# A nanobody against elongation factor 1-beta, side chain by side chain

Target, elongation factor 1-beta from Methanomicrobiales: MGEVVVILKIMPESPDVDLEKLQADIRAKVSGIEDMKVEPIGFGLSAIKIAMITEDDEGAGDKIEGLFSQIPGIDRTEIESLNRLL

Starting nanobody (both chains are numbered sequentially): QVQLVESGGALVQPGGSLRLSCAASGFTSYPLVMRWYRQAPGKEREWVAGIIWSTGRTSYEDSVKGRFTISRDDARNTVYLQMNSLKPEDTAVYYCAALDLADVLDGYNEYYWGQGTQVTVSS

Structure prediction before any mutation:
């Protein structure tokens, strides 16, 4: 057992999504967030980049997908990296 | 710039104790994880212990469990390695390493390293 840092890229449904509200909703729903920032990706769109710590077990990706799918305004969640900390 | 400075290395007799410090500076917020490594002459660098800054969770290489304790000083971004019951095989240069949270969020997963501090366990 060990903890990992997961870097996530959250894609909003549209440019009309209120990114401040989305970030607040994420912080309210998701534990283990170390940092979060908005990253422009072009064409009036921005992604939300998140660093979070979670347990390194099978199905961590599925757990993350399920957690974020409950938050309105998200098109998709991409895991960019997952690295063991200890 | 992120800088790590180890201190506390010394010559000590078998069975003795020593406390190493690793002072970190230049982080925008805090290190995500800090680790101790060691390298004996002619050997590969090996991981010794680590601590996750935000949670305080620690982990140790099997050969040092029960003898070494890693800890942190939140206010100073400093990590310590308390080494007890030292053995000749603990002789090595000890390095601290840190992973910057801001770097990891930006996709850079490279550790910063200190210069090392020499620990010698000998009669």
């Amino acid at each position: 057992m060990g903890e990992v840092v997961v870097i996530l890229k959250i894609m909003p449904e549209s440019p009309d999504v209120d990114l401040e509200k989305l970030q607040a909703d994420i912080r309210a729903k998701v534990s283990g967030i170390e940092d979060m920032k908005v990253e422009p990706i072009g064409f009036g769109l921005s992604a939300i980049k998140i660093a979070m710590i979670t347990e390194d077990d099978e199905g961590a990706g599925d757990k993350i997908e399920g957690l974020f799918s409950q938050i309105p305004g998200i098109d998709r969640t991409e895991i960019e990296s997952l690295n063991r900390l200890l | 710039q992120v800088q790590l400075v180890e201190s506390g290395g010394a010559l000590v007799q078998p069975g003795g104790s020593l406390r190493l410090s690793c002072a970190a500076s230049g982080f925008t917020s805090y290190p995500l994880v800090m680790r101790w490594y060691r390298q004996a002459p002619g050997k590969e660098r090996e991981w010794v212990a680590g601590i996750i800054w935000s949670t305080g969770r620690t982990s140790y290489e099997d050969s040092v469990k029960g003898r070494f304790t890693i800890s942190r000083d939140d206010a100073r971004n400093t990590v310590y390695l308390q080494m007890n019951s030292l053995k000749p095989e603990d002789t090595a240069v000890y390095y601290c390493a840190a992973l910057d949270l801001a770097d990891v969020l930006d996709g850079y997963n490279e550790y910063y390293w200190g210069q090392g501090t020499q620990v010698t366990v000998s009669s």

Every structure and every effect on binding described here was predicted by computer, and none was measured.

## CDR1 and CDR2 beside the target's E34 and C-terminal end

The first variant, L32H in the nanobody's CDR1, was predicted to destabilize the complex relative to the starting design, which remained the reference. L32 had rested against the target's V5, E34, I53 and L85. Histidine kept only E34, adding a hydrogen bond to its backbone, and contacts shifted around the binder's I52, S59 and L101. A polar ring was probably a poor match for this largely hydrophobic patch.

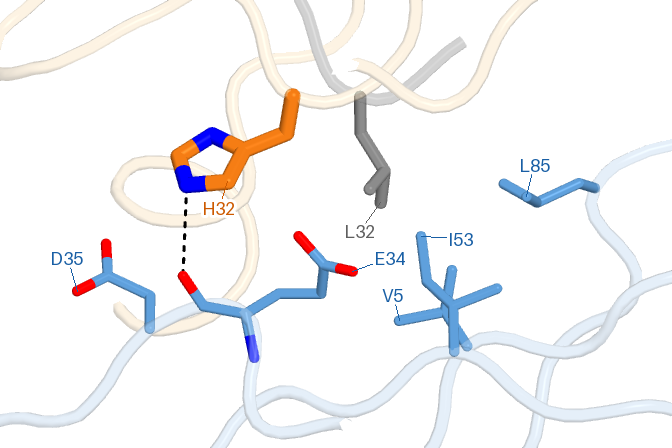
L32H is shown with the old side chain in gray, the new one in orange, and target residues V5, E34, D35, I53 and L85 in blue. Throughout, dashed lines are the polar contacts of just the one model drawn; the text goes by what most predictions agree on, which may be fewer bonds.

T58M, in CDR2, left predicted stability about the same and was not kept. Threonine only grazed the target's L86, and the longer methionine did no more, so its added hydrophobic surface apparently went unused.

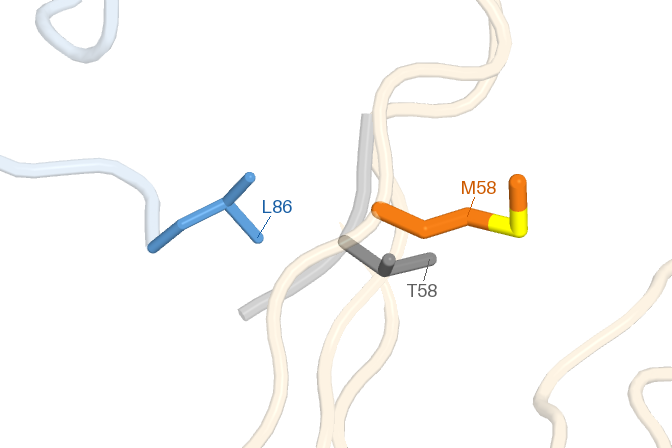
T58M is shown beside target residue L86.

Y30R, in CDR1, was predicted to stabilize the complex and became the reference. Tyrosine had formed a hydrogen bond with the target's E34. Arginine made both a salt bridge to the E34 side chain and a hydrogen bond to its backbone. A long, positively charged hydrogen-bond donor is a natural partner for glutamate, which plausibly explains the gain.

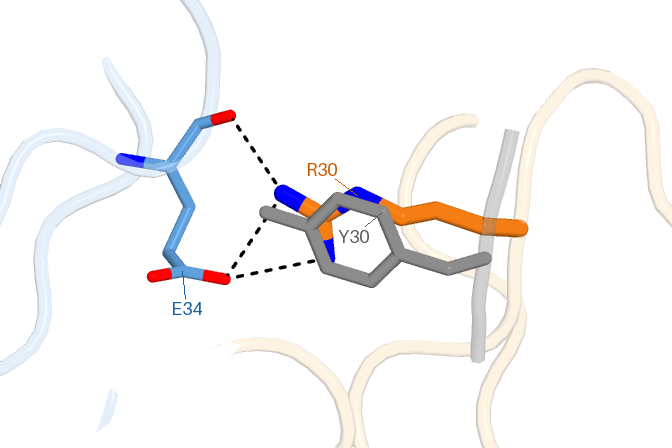
Y30R is shown with target residue E34.

## CDR3 and CDR2 along the target's strands

L101I, in CDR3, made no appreciable difference to the prediction, and leucine stayed. Both isomers lay against the target's E34 and D35, suggesting that this spot could accept either branching pattern.

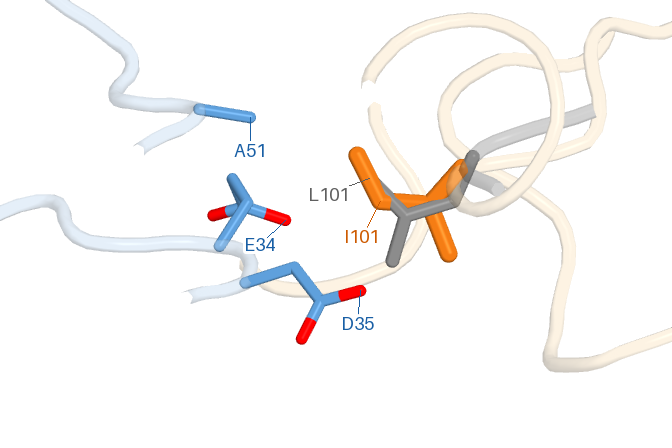
L101I is shown with target residues E34, D35 and A51.

The CDR3 replacement Y108D was predicted to be neutral and was set aside. Neither residue held a lasting contact with the target, which is probably why such a sharp change in size and charge mattered so little.

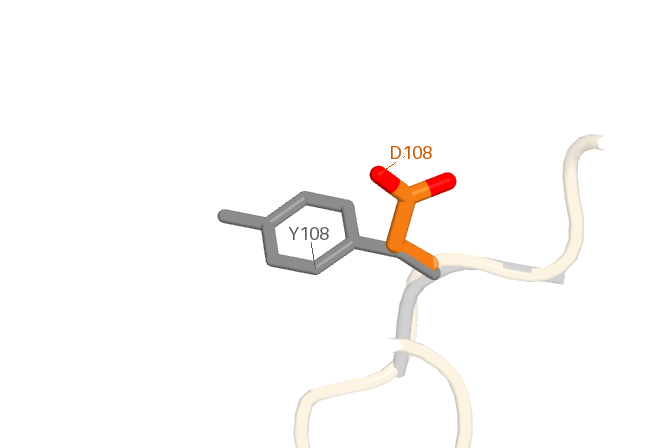
Y108D is shown, with no target residue near enough to draw.

S54G/Y111F, spanning CDR2 and CDR3, was predicted to destabilize the complex greatly and was dropped. Glycine could not reproduce the serine's hydrogen bond to the target's E34, and phenylalanine lost the tyrosine's faint contact with the target's L85. A salt bridge between the binder's R57 and the target's E55 also disappeared. The missing serine hydroxyl is a tempting explanation, but neither replacement was tested alone.

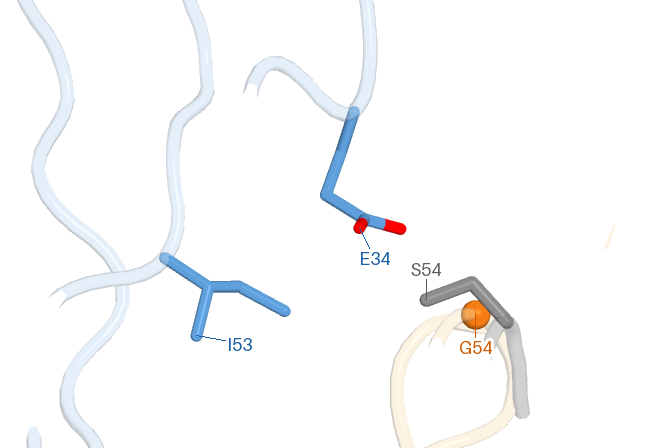
S54G is shown with target residues E34 and I53.

With Y111W, predicted stability was essentially unchanged, and the reference kept its tyrosine. Tryptophan brushed the target's L85 just as lightly as tyrosine had. The position thus tolerated a larger ring, although that does not settle what phenylalanine did in the preceding pair.

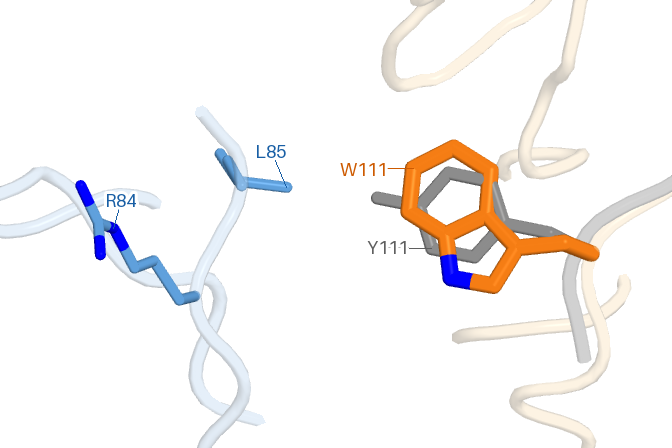
Y111W is shown near target residues R84 and L85.

## The surface around the target's V5 and L85

V33P/L101M, in CDR1 and CDR3, was strongly destabilizing in the prediction and was discarded. In the reference, V33 sat against the target's L85, and L101 against its E34 and D35. The variant could not be placed reliably on the target, so its contacts could not be read. Proline restricts the backbone and may have distorted CDR1, but its effect cannot be separated from that of the methionine.

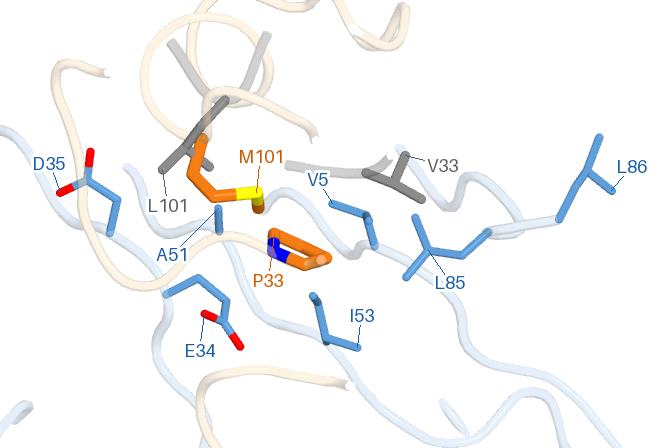
V33P/L101M is shown with target residues V5, E34, D35, A51, I53, L85 and L86.

V33W alone was predicted to destabilize the complex severely, so valine stayed. Again, no trustworthy arrangement of the two proteins emerged. Tryptophan is hydrophobic but far bulkier than valine, and the space beside the target's L85 may have been too small for it.

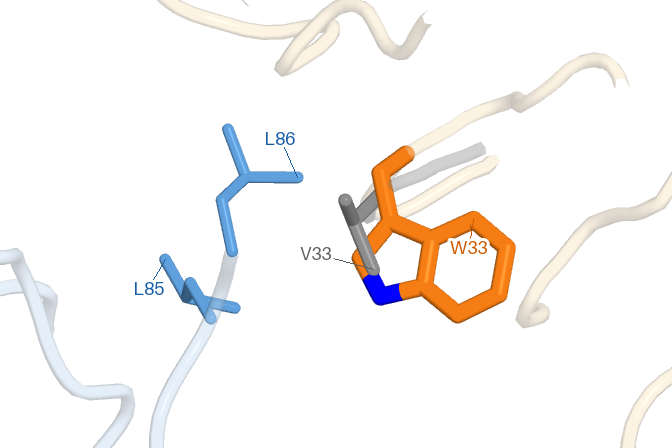
V33W is shown with target residues L85 and L86.

L32H, now made in the reference carrying R30, brought a large predicted loss of stability and was not retained. Leucine had contacted the target's V5, E34 and L85, whereas the histidine variant had no dependable binding geometry. Losses in both backgrounds support the idea that this patch prefers a nonpolar side chain.

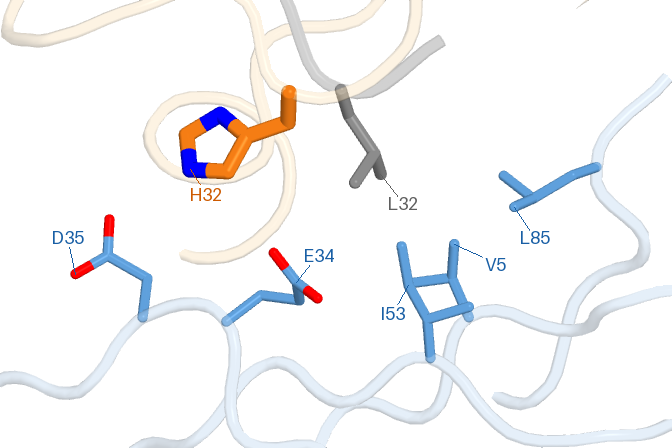
L32H is shown among target residues V5, E34, D35, I53 and L85.

N109F, in CDR3, was predicted to stabilize the complex and joined R30 in the reference. Asparagine had hardly reached the target's N83, while phenylalanine settled against V5, N83 and L85. The ring probably helped by covering nonpolar surface that the small amide had left open. Added bulk seems to have been useful here because there was both room for it and a surface within reach.

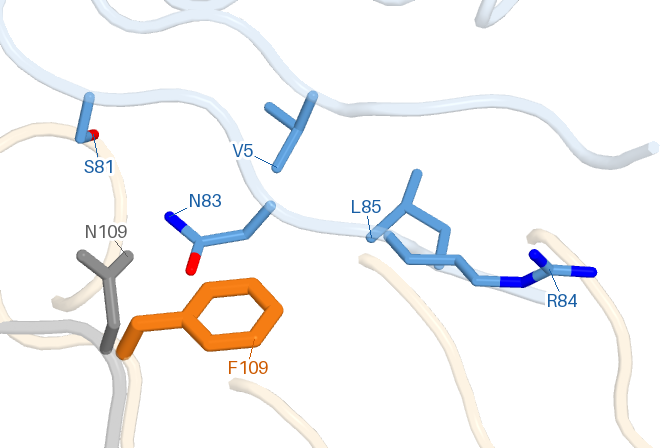
N109F is shown with target residues V5, S81, N83, R84 and L85.

## CDR3 and the strands bearing the target's I7, K37 and K49

The CDR3 pair L99Q/D103E was predicted to stabilize the complex, and both replacements were carried forward. L99 had only skimmed the target's L85, and Q99 made no persistent contact, nor did either acid at position 103. Elsewhere, the binder's F109 left the target's V5 and gained I7 and S81, while the binder's V104 lost I7. The loop may have settled differently, but the contacts do not clearly explain the gain, and neither replacement can be credited alone.

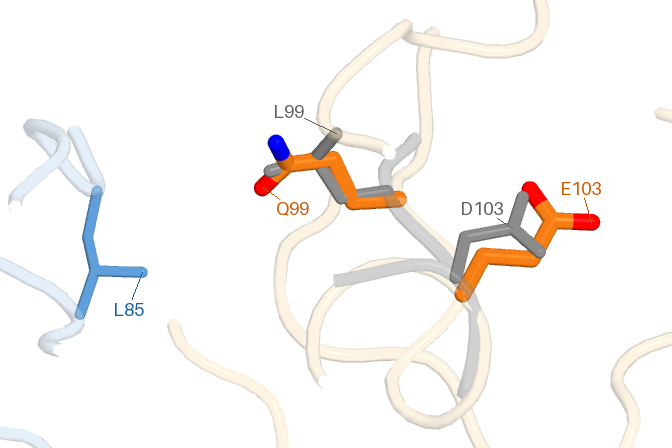
L99Q/D103E is shown with target residue L85.

D106G lowered the predicted stability of the complex, and aspartate was retained. D106 had formed a salt bridge with the target's K37, whereas glycine had no stable contact. Losing the charge pair is the simplest explanation, though glycine may also have made the loop more flexible.

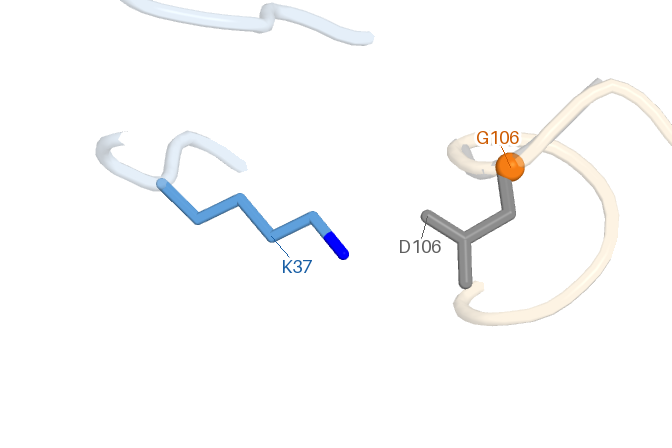
D106G is shown with target residue K37.

Next door, L105V was predicted to destabilize the complex sharply and was rejected. Leucine had nestled among the target's D35, K37, K49, I50 and A51, with a backbone hydrogen bond to K49. Valine kept only D35 and K37, and the hydrogen bond was gone. Lysines offer long hydrocarbon stems, so a nonpolar residue can fit well even among these charged neighbours. Valine is also nonpolar, but it was probably too short to fill the site.

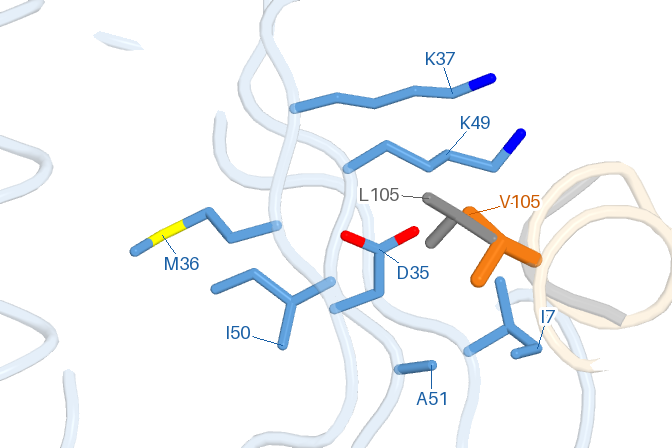
L105V is shown with target residues I7, D35, M36, K37, K49, I50 and A51.

## CDR2 between the target's chain ends

For I52E/V104K, in CDR2 and CDR3, the prediction was a much less stable complex, and the reference stood. I52 had lain against the target's E3, L85 and L86, and V104 against its V5. No reliable placement was found for the variant. Both replacements put charges at sites of nonpolar packing, and the new glutamate might also have been repelled by E3, so either or both could be responsible.

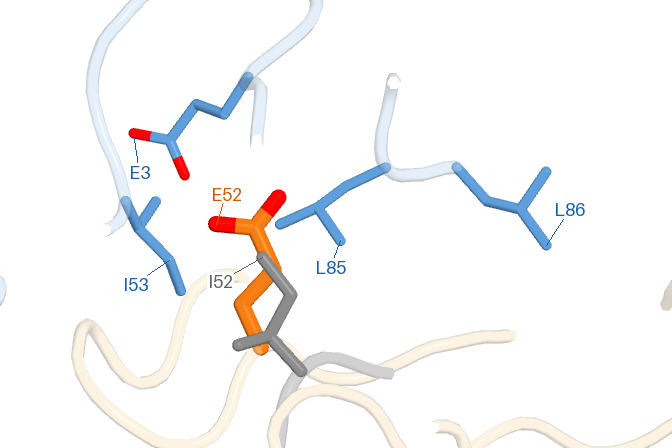
I52E is shown with target residues E3, I53, L85 and L86.

I52F by itself was predicted to destabilize the complex greatly and was not adopted. The variant's position on the target was too uncertain to say what became of the contacts with E3, L85 and L86. Since phenylalanine preserves hydrophobic character, the result suggests that size and shape mattered here too.

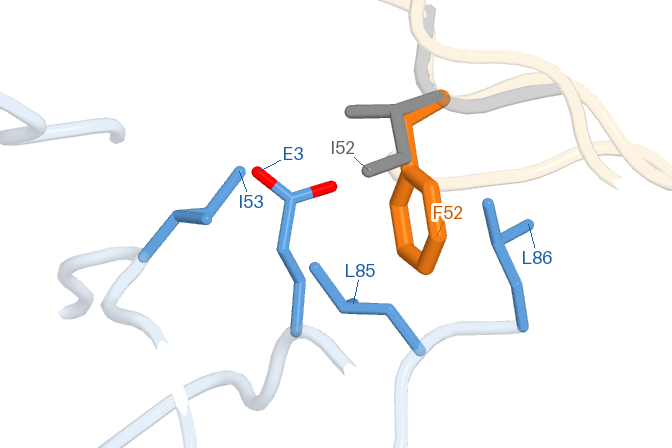
I52F is shown with target residues E3, I53, L85 and L86, with the variant superimposed on the reference's pose.

## Along the CDR3 loop

L105T was heavily destabilizing in the prediction, so leucine remained. Threonine kept the backbone hydrogen bond and packing with the target's K49 and picked up E39, but gave up D35, K37, I50 and A51. The binder's F109 also lost the target's I7. Threonine and valine are both short and branch close to the backbone, so together they point to a need for leucine's reach. The hydrogen bond alone appeared insufficient.

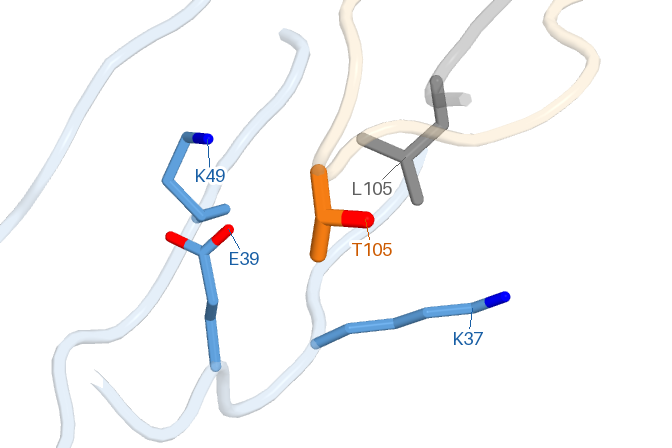
L105T is shown with target residues K37, E39 and K49, with the reference binder superimposed on the variant's pose.

L101P was predicted to destabilize the complex and was left behind. Proline still met the target's E34 but no longer its D35. The backbone hydrogen bonds linking the binder's R30 to the target's E34 and the binder's L105 to the target's K49 vanished, as did F109's contact with the target's S81. A salt bridge from R57 to the target's E55 and packing of L105 against its M36 did not compensate. Because isoleucine had been tolerated, proline's backbone constraint or shorter reach is a likely cause.

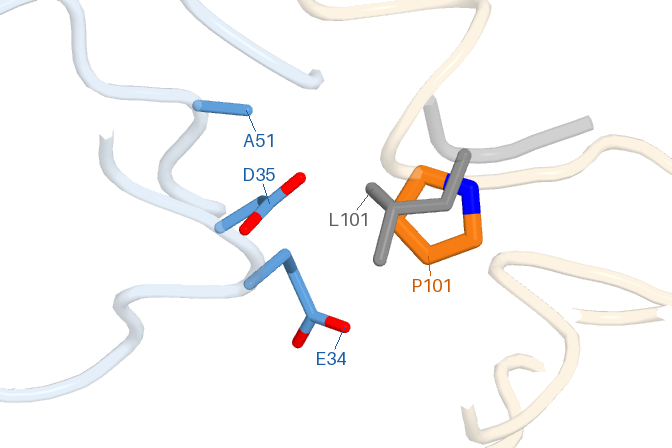
L101P is shown with target residues E34, D35 and A51.

Y108N had no clear effect on predicted stability and was not kept. Like tyrosine and aspartate before it, asparagine made no sustained contact, consistent with a position outside the interface.

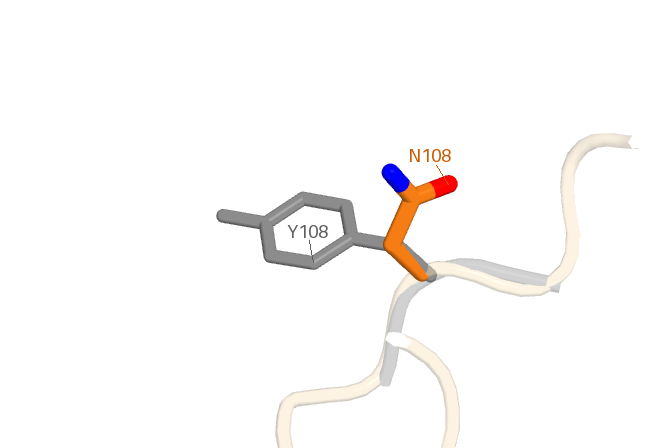
Y108N is shown, with no target residue within drawing distance.

## The interface as a whole

The best design carried Y30R/L99Q/D103E/N109F. It was predicted to form a far more stable complex than the starting nanobody, and its interface was modelled with confidence.

Its sequence: QVQLVESGGALVQPGGSLRLSCAASGFTSRPLVMRWYRQAPGKEREWVAGIIWSTGRTSYEDSVKGRFTISRDDARNTVYLQMNSLKPEDTAVYYCAAQDLAEVLDGYFEYYWGQGTQVTVSS

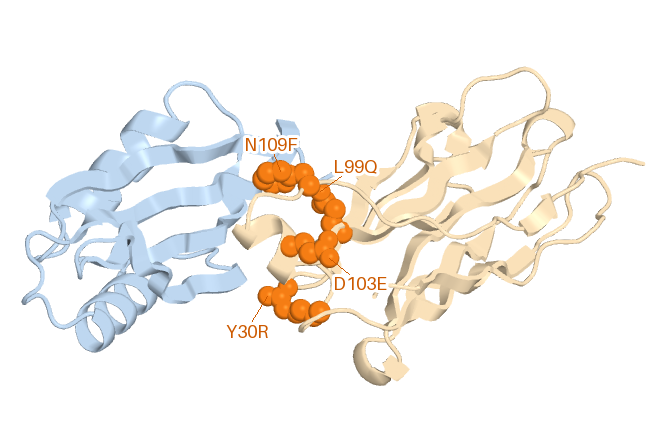
The whole final complex is shown with the target in pale blue, the binder in pale orange, and the side chains that differ from the start as orange spheres.

The predictions favored a binder that covers the target's strands and C-terminal leucines with closely fitted nonpolar side chains. These were leucine at 32 against the target's V5 and L85, valine at 33 beside L85, isoleucine at 52 against E3, L85 and L86, and leucine at 105 reaching toward I50 and A51. Position 101 accepted leucine or isoleucine, and phenylalanine at 109 extended the contact over the target's I7, S81 and N83.

Around this core, they favored partners for the target's charges: arginine at 30 for E34 and aspartate at 106 for K37. The case for the binder's S54, V104, Q99 and E103 rests on paired replacements and is less certain. Single replacements at 58, 108 and 111 changed little.

The predictions argued against histidine at 32, large aromatic rings at 33 or 52, short branched residues at 105, proline at 101 and glycine at 106. Putting charges at 52 and 104 together was also disfavored. Within the core, hydrophobicity alone did not appear to be enough, and the preferred side chains also had the length and shape to fit their sites.